# Side-chain swaps in a minibinder against an MPN domain protein

The target is an MPN domain-containing protein from Ligilactobacillus.

Target sequence: MAKFSSAALTDRELLTFLFEQHYSQNKSKQLVDKFFKEYESLGYLEYFTLTDWQKFLADADKAAVFASLCEFARRYRSQRHLNLGQIYSSKEVGEFLIERLGANKQECLVLLVLDNKNQLLDMKTIFKGTLNSSLVHPREIFNFALRYSAARFMVAHNHPSGNLQPSQNDLAMTKRLQQAGEIMGIELLDHIIVGNDNYLSMREEGIIN

Starting minibinder sequence: RKFKDWTREERRRFLENLRRKYQRMTEEQRREIFDILFDVLEEEFGGDLPEFESLEDIMRWLEEPR

Every structure and change in binding here comes from prediction, not measurement.

## 1. E32D

E32D is predicted to enhance affinity. Position 32, in the binder's second helix, forms a salt bridge with target Arg176 as either Glu or Asp, so the differences lie elsewhere. Binder Asp35 now packs and hydrogen-bonds with target His137, and binder Arg1 gains a backbone-to-backbone hydrogen bond with target Arg147. Binder Trp6 and Phe14 give up some contacts around target Leu146.

Asp is one methylene shorter than Glu and may let the helix settle closer to the target. This design becomes the template, the best so far and the base for further swaps.

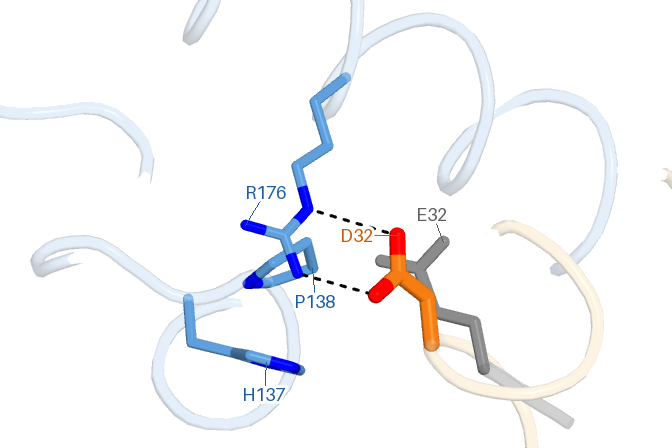
E32D with target His137, Pro138 and Arg176, showing the old side chain in gray, the new one in orange and target residues in blue. Dashes in these pictures mark polar contacts in a single prediction; only those that persist from model to model count as bonds in the text.

## 2. D32F and I36M

The D32F/I36M variant is predicted to bind far less tightly than the template. Binder Asp32 normally pairs with target Arg176, while binder Ile36 rests against target Pro138, Arg139, Phe142 and Met184. The variant cannot be placed reliably, so its contacts are unknown. Phe removes a charge and adds bulk, and Met replaces a branched side chain with a longer, flexible one. Either could be responsible, and neither is kept.

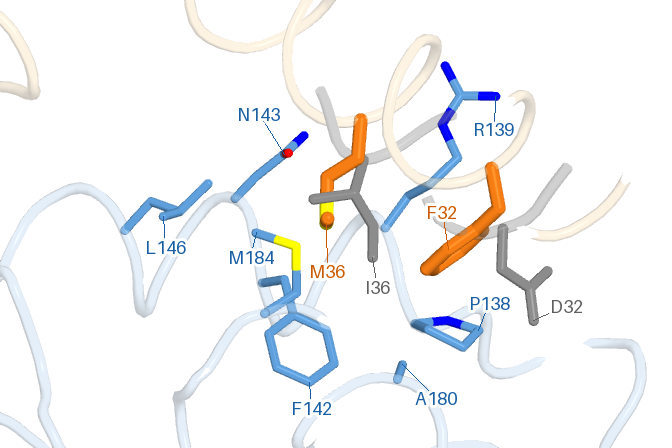
D32F and I36M with target Pro138, Arg139, Phe142, Met184 and nearby residues.

## 3. I33L

The I33L variant is expected to bind much worse. Ile33, in the binder's second helix, sits on a hydrophobic patch formed by target Ala180, Ile183 and Met184. With Leu there is no trustworthy binding arrangement. Since Leu is just as large and similarly greasy, the site probably depends on where the side chain branches. Ile33 stays.

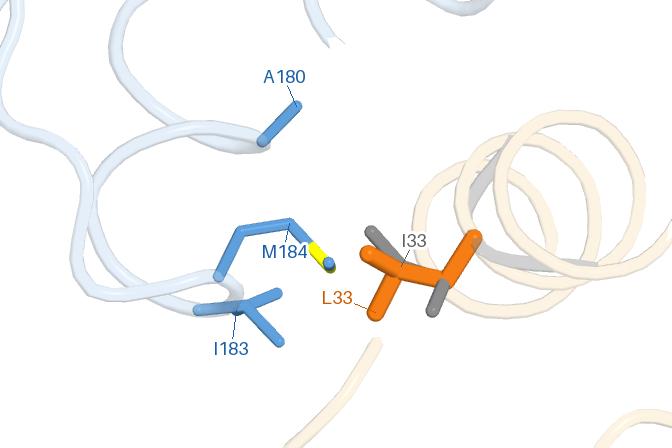
I33L with target Ala180, Ile183 and Met184.

## 4. L18I and I36V

Together, L18I and I36V outperform the template in predicted binding. In the binder's first helix, Leu18 only grazes target Ile183, whereas Ile18 packs against it. In the second, Val36 keeps the same target partners as Ile36: Pro138, Arg139, Phe142 and Met184. Binder Arg1 also gains a hydrogen bond to target Ser149, and binder Phe14 and Lys21 pick up packing against target Leu146 and Glu182, respectively.

The two helices may fit the surface more snugly, though the credit cannot be divided between the swaps. Both enter the template.

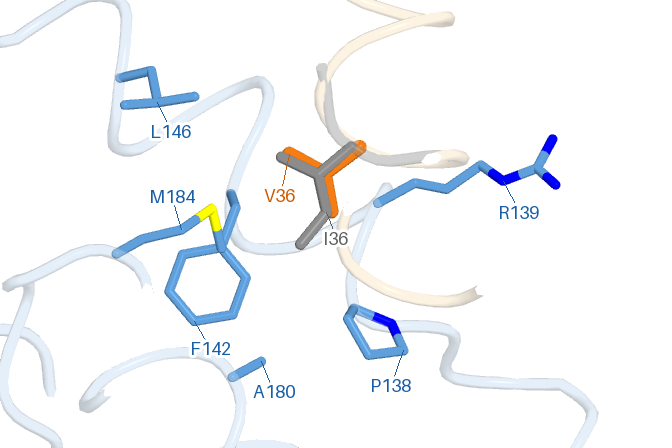
I36V with target Pro138, Arg139, Phe142, Leu146, Ala180 and Met184.

## 5. I33Q

I33Q makes a far weaker binder than the template in the prediction. Binder Ile33 covers target Ala180, Ile183 and Met184, while the Gln variant has no dependable placement. Burying an amide against nonpolar side chains is usually costly. Taken with I33L, this suggests that the site needs both the shape and the hydrophobicity of Ile, which is retained.

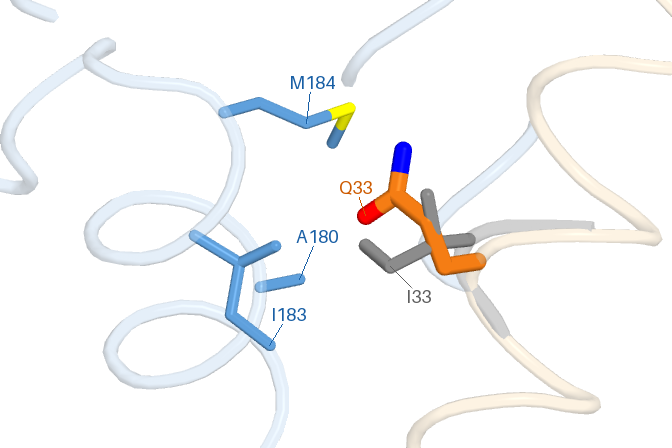
I33Q, laid onto the earlier design's pose, with target Ala180, Ile183 and Met184.

## 6. E28P and E43I

For E28P with E43I, the computed change in binding is a decrease. Both positions are in the binder's second helix. Glu28 only brushes target Arg176, and Pro28 has no consistent contact. Glu43 hydrogen-bonds to target Asn143 and forms a salt bridge with target Arg147, whereas Ile43 hardly reaches Asn143. Binder Lys21 gains packing against target Ile183.

Losing the polar contacts is a plausible cause, but proline can also disturb a helix, and this design cannot separate the two. The template is unchanged.

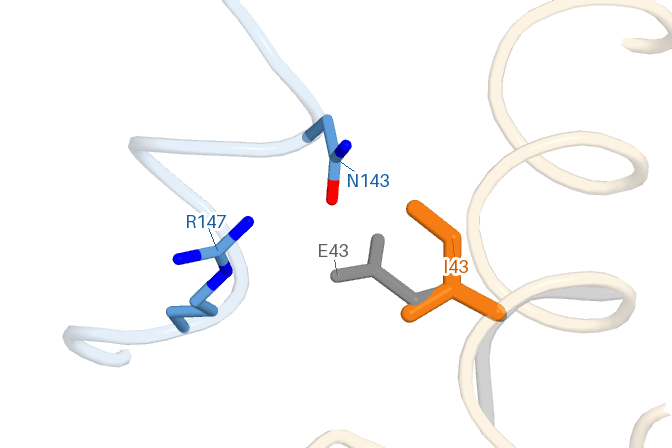
E43I with target Asn143 and Arg147.

## 7. E43D

E43D is predicted to be affinity-neutral. Binder Asp43 keeps the hydrogen bond to target Asn143 but loses the salt bridge to target Arg147. That bridge seems dispensable, at least while an acidic side chain still makes a polar contact here. With nothing gained, Glu43 stays.

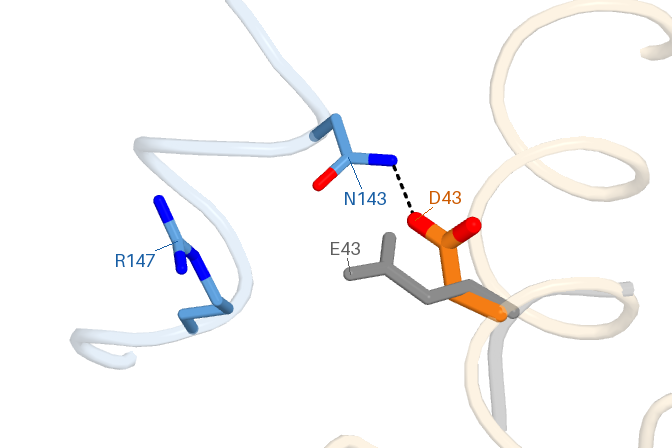
E43D with target Asn143 and Arg147.

## 8. F14S

The F14S variant is modelled as binding much less tightly than the template. Phe14, in the binder's first helix, spans target Leu146 and Met184, while Ser14 makes no lasting contact with the target. Binder Asp39 and Val40 also lose their hold on target Asn143. Binder Lys21 trades its hydrogen bond to the target's Glu182 backbone for packing against neighbouring Ile183.

The ring probably both covers hydrophobic surface and helps position the two helices, jobs for which Ser is too small and polar. Phe14 is kept.

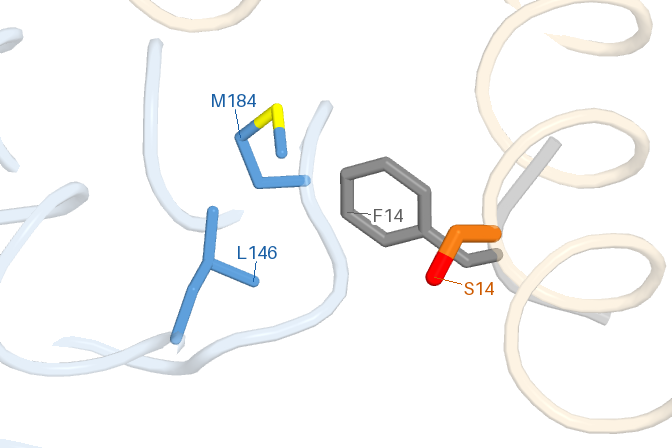
F14S with target Leu146 and Met184.

## 9. V40T

The V40T variant is expected to bind about as well as the template. Val40, in the binder's second helix, packs against target Asn143, and the similarly shaped Thr hydrogen-bonds to it instead. Meanwhile, binder Asp39 loses its own hydrogen bond to Asn143, and binder Arg1 loses the one to target Ser149. The gain and losses may cancel, and Val40 remains.

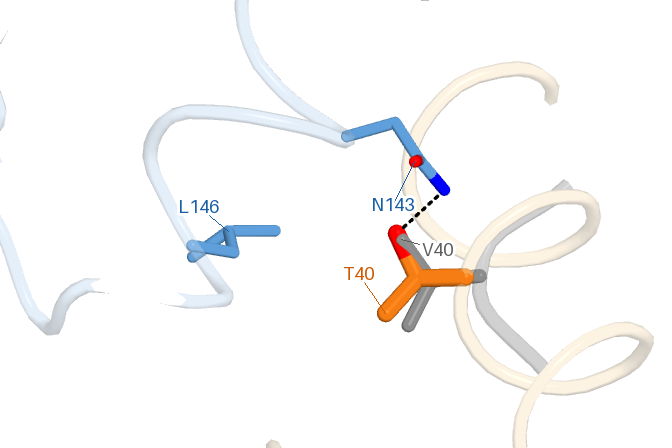
V40T with target Asn143 and Leu146.

## 10. R1Y and D32Q

Combined, R1Y and D32Q fall far short of the template in predicted binding. Arg1, in the binder's N-terminal loop, hydrogen-bonds to target Ser149 and the target's Arg147 backbone. Binder Asp32 lies against target Pro138 and pairs with target Arg176. The variant's placement is too uncertain to read new contacts from. Neutral Gln cannot form a salt bridge, which may matter, but Tyr could contribute as well. Both are dropped.

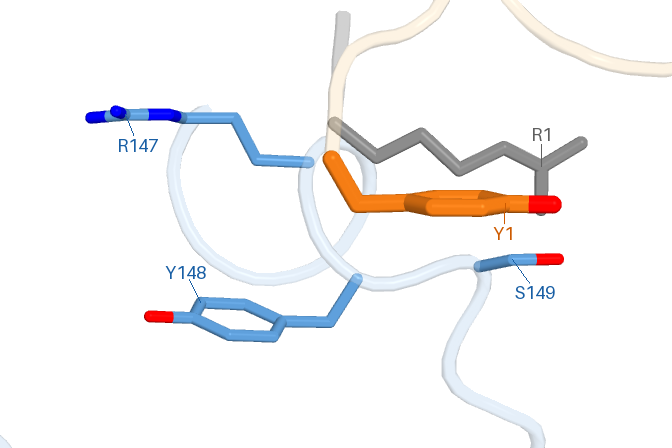
R1Y with target Arg147, Tyr148 and Ser149.

## 11. V40A

V40A gives a weaker predicted binder than the template. Where binder Val40 packs against target Asn143, Ala only skims that residue and target Leu146. The hydrogen bonds from binder Arg1 to target Ser149 and from binder Asp39 to Asn143 disappear, as does binder Phe14's packing against Leu146. Binder Lys21 and Leu37 gain contacts with target Ile183 and Met184, respectively.

Since Thr is tolerated and Ala is not, the position appears to need Val-like bulk more than strict hydrophobicity. Val40 stays.

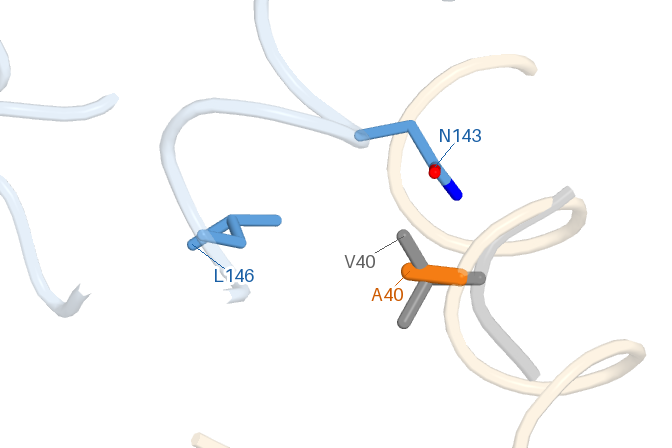
V40A with target Asn143 and Leu146.

## 12. E28N and D39E

For E28N with D39E, computed binding is essentially unchanged. In the binder's second helix, Asn28 loses the marginal contact that Glu28 has with target Arg176. Position 39 switches partners: Asp hydrogen-bonds to target Asn143, while the longer Glu packs against target Arg139 and forms a salt bridge with it. This may be an even trade, although the two swaps could also offset each other. Neither is carried forward.

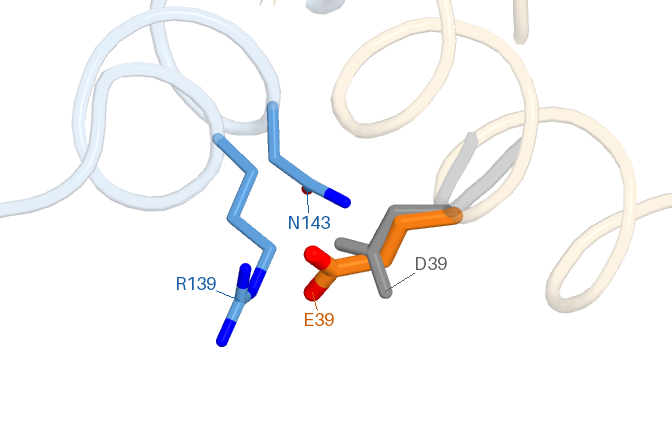
D39E with target Arg139 and Asn143.

## 13. K21H

K21H is predicted to raise affinity. Lys21, in the binder's first helix, lies against target Glu182 and hydrogen-bonds to its backbone. His21 gives up that bond but packs against both Glu182 and neighbouring Ile183. Elsewhere, binder Asp39 loses its hydrogen bond to target Asn143.

A compact ring may cover this edge of the hydrophobic patch better than a flexible Lys, enough to outweigh the lost bonds. His21 joins the template.

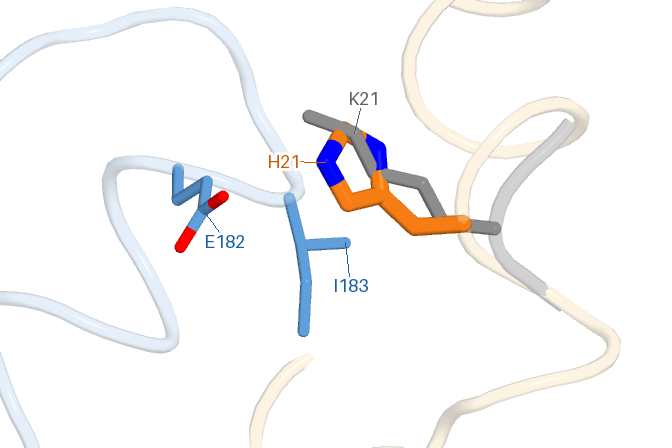
K21H with target Glu182 and Ile183.

## 14. D32E

The D32E variant is predicted to bind far less tightly than the template. Binder Glu32 keeps the contact with target Pro138 and the salt bridge with target Arg176, and even adds packing against the latter. The losses are elsewhere: binder Ile18 leaves target Met184, and the hydrogen bonds from binder Gln29 to target Gln179 and from binder Asp35 to target His137 break.

As in design 1, the His137 bond accompanies Asp at binder position 32. The extra methylene probably preserves the salt bridge at the expense of the surrounding fit. Asp32 stays.

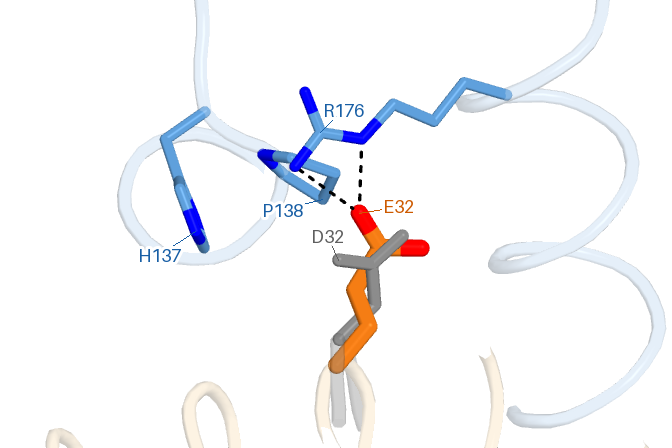
D32E with target His137, Pro138 and Arg176.

## 15. E43D

On the template that now carries His21, E43D is expected to bind about equally well. This time binder Asp43 keeps the salt bridge with target Arg147 and loses the hydrogen bond to target Asn143, the reverse of design 7. The shorter acid seems to reach one partner at a time, and either appears sufficient. Glu43 is retained.

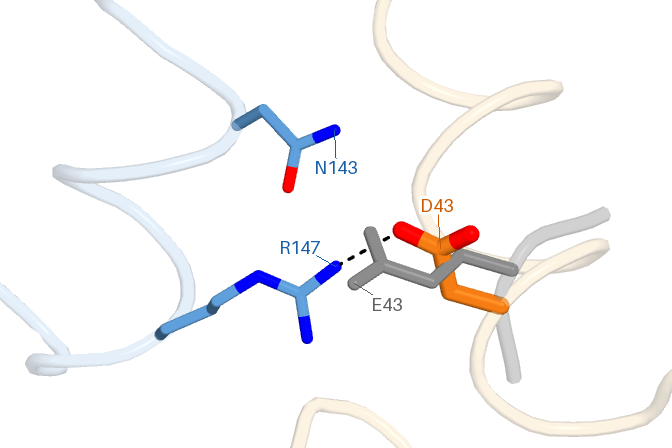
E43D with target Asn143 and Arg147.

## 16. D32T

D32T underperforms the template by a wide margin in predicted binding. Binder Thr32 still touches target Pro138 but has no charge to pair with target Arg176. Binder Asp35 loses both its packing and its hydrogen bond with target His137, and binder Ile18 comes away from target Met184. Glu offers the charge and Thr the short reach, so the position apparently needs both at once. The template keeps Asp32.

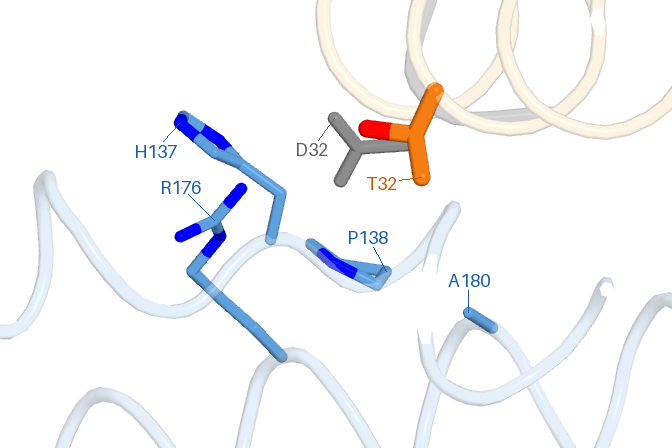
D32T with target His137, Pro138, Arg176 and Ala180.

## 17. R24S

The R24S variant is essentially no different from the template in modelled binding. Position 24, in the binder's first helix, makes no persistent contact with the target as Arg or Ser, which probably explains the tolerance. Binder Asp39 loses its packing against target Arg139 at no evident cost. The swap is not adopted.

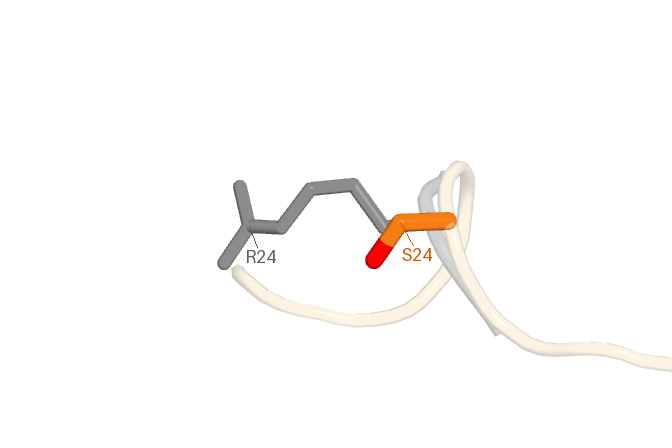
R24S, with no target residue close enough to be drawn.

## The best design and what the target wants

The best design is number 13, which carries L18I, K21H, E32D and I36V. It is predicted to bind far better than the starting minibinder, and its interface is modelled with confidence.

Final sequence: RKFKDWTREERRRFLENIRRHYQRMTEEQRRDIFDVLFDVLEEEFGGDLPEFESLEDIMRWLEEPR

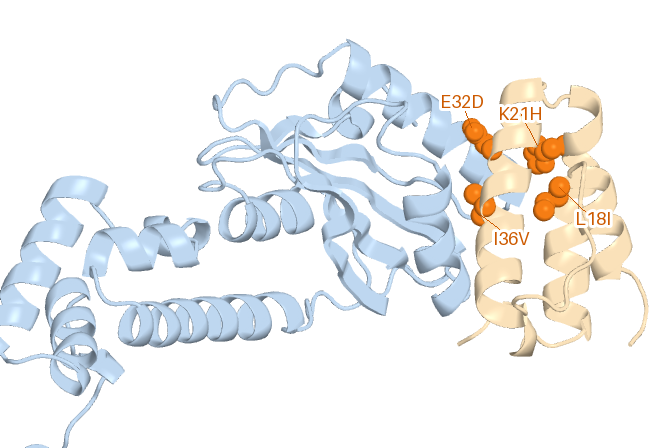
The whole final complex, with the target in pale blue, the binder in pale orange and side chains that differ from the start as orange spheres.

The predictions favor closely fitted hydrophobic side chains over target Leu146, Ala180, Ile183 and Met184. On the binder, that means the ring of Phe14 and the particular branching of Ile33, with His21 at the edge against target Glu182 and Ile183. Binder Ile18 and Val36 are favored as a pair, the first on target Ile183 and Met184, the second on target Pro138, Arg139, Phe142 and Met184.

Beside this patch, they favor acidic residues along the binder's second helix, facing the target's arginines. Binder position 32 is the most demanding, with Asp pairing with target Arg176 while binder Asp35 engages target His137 and Arg139. Binder position 43, facing target Asn143 and Arg147, accepts Asp or Glu. Position 39 appears to as well, though it is only changed alongside another swap. Binder position 40 takes Val or Thr, and position 24 tolerates Ser.

The binder swaps to avoid, by these predictions, are Ser at 14, Glu or Thr at 32, Leu or Gln at 33, and Ala at 40. D32F/I36M, R1Y/D32Q and E28P/E43I are disfavored as pairs. At positions 32 and 33, even a conservative swap carries a large predicted cost, so length and branching need matching along with charge and hydrophobicity.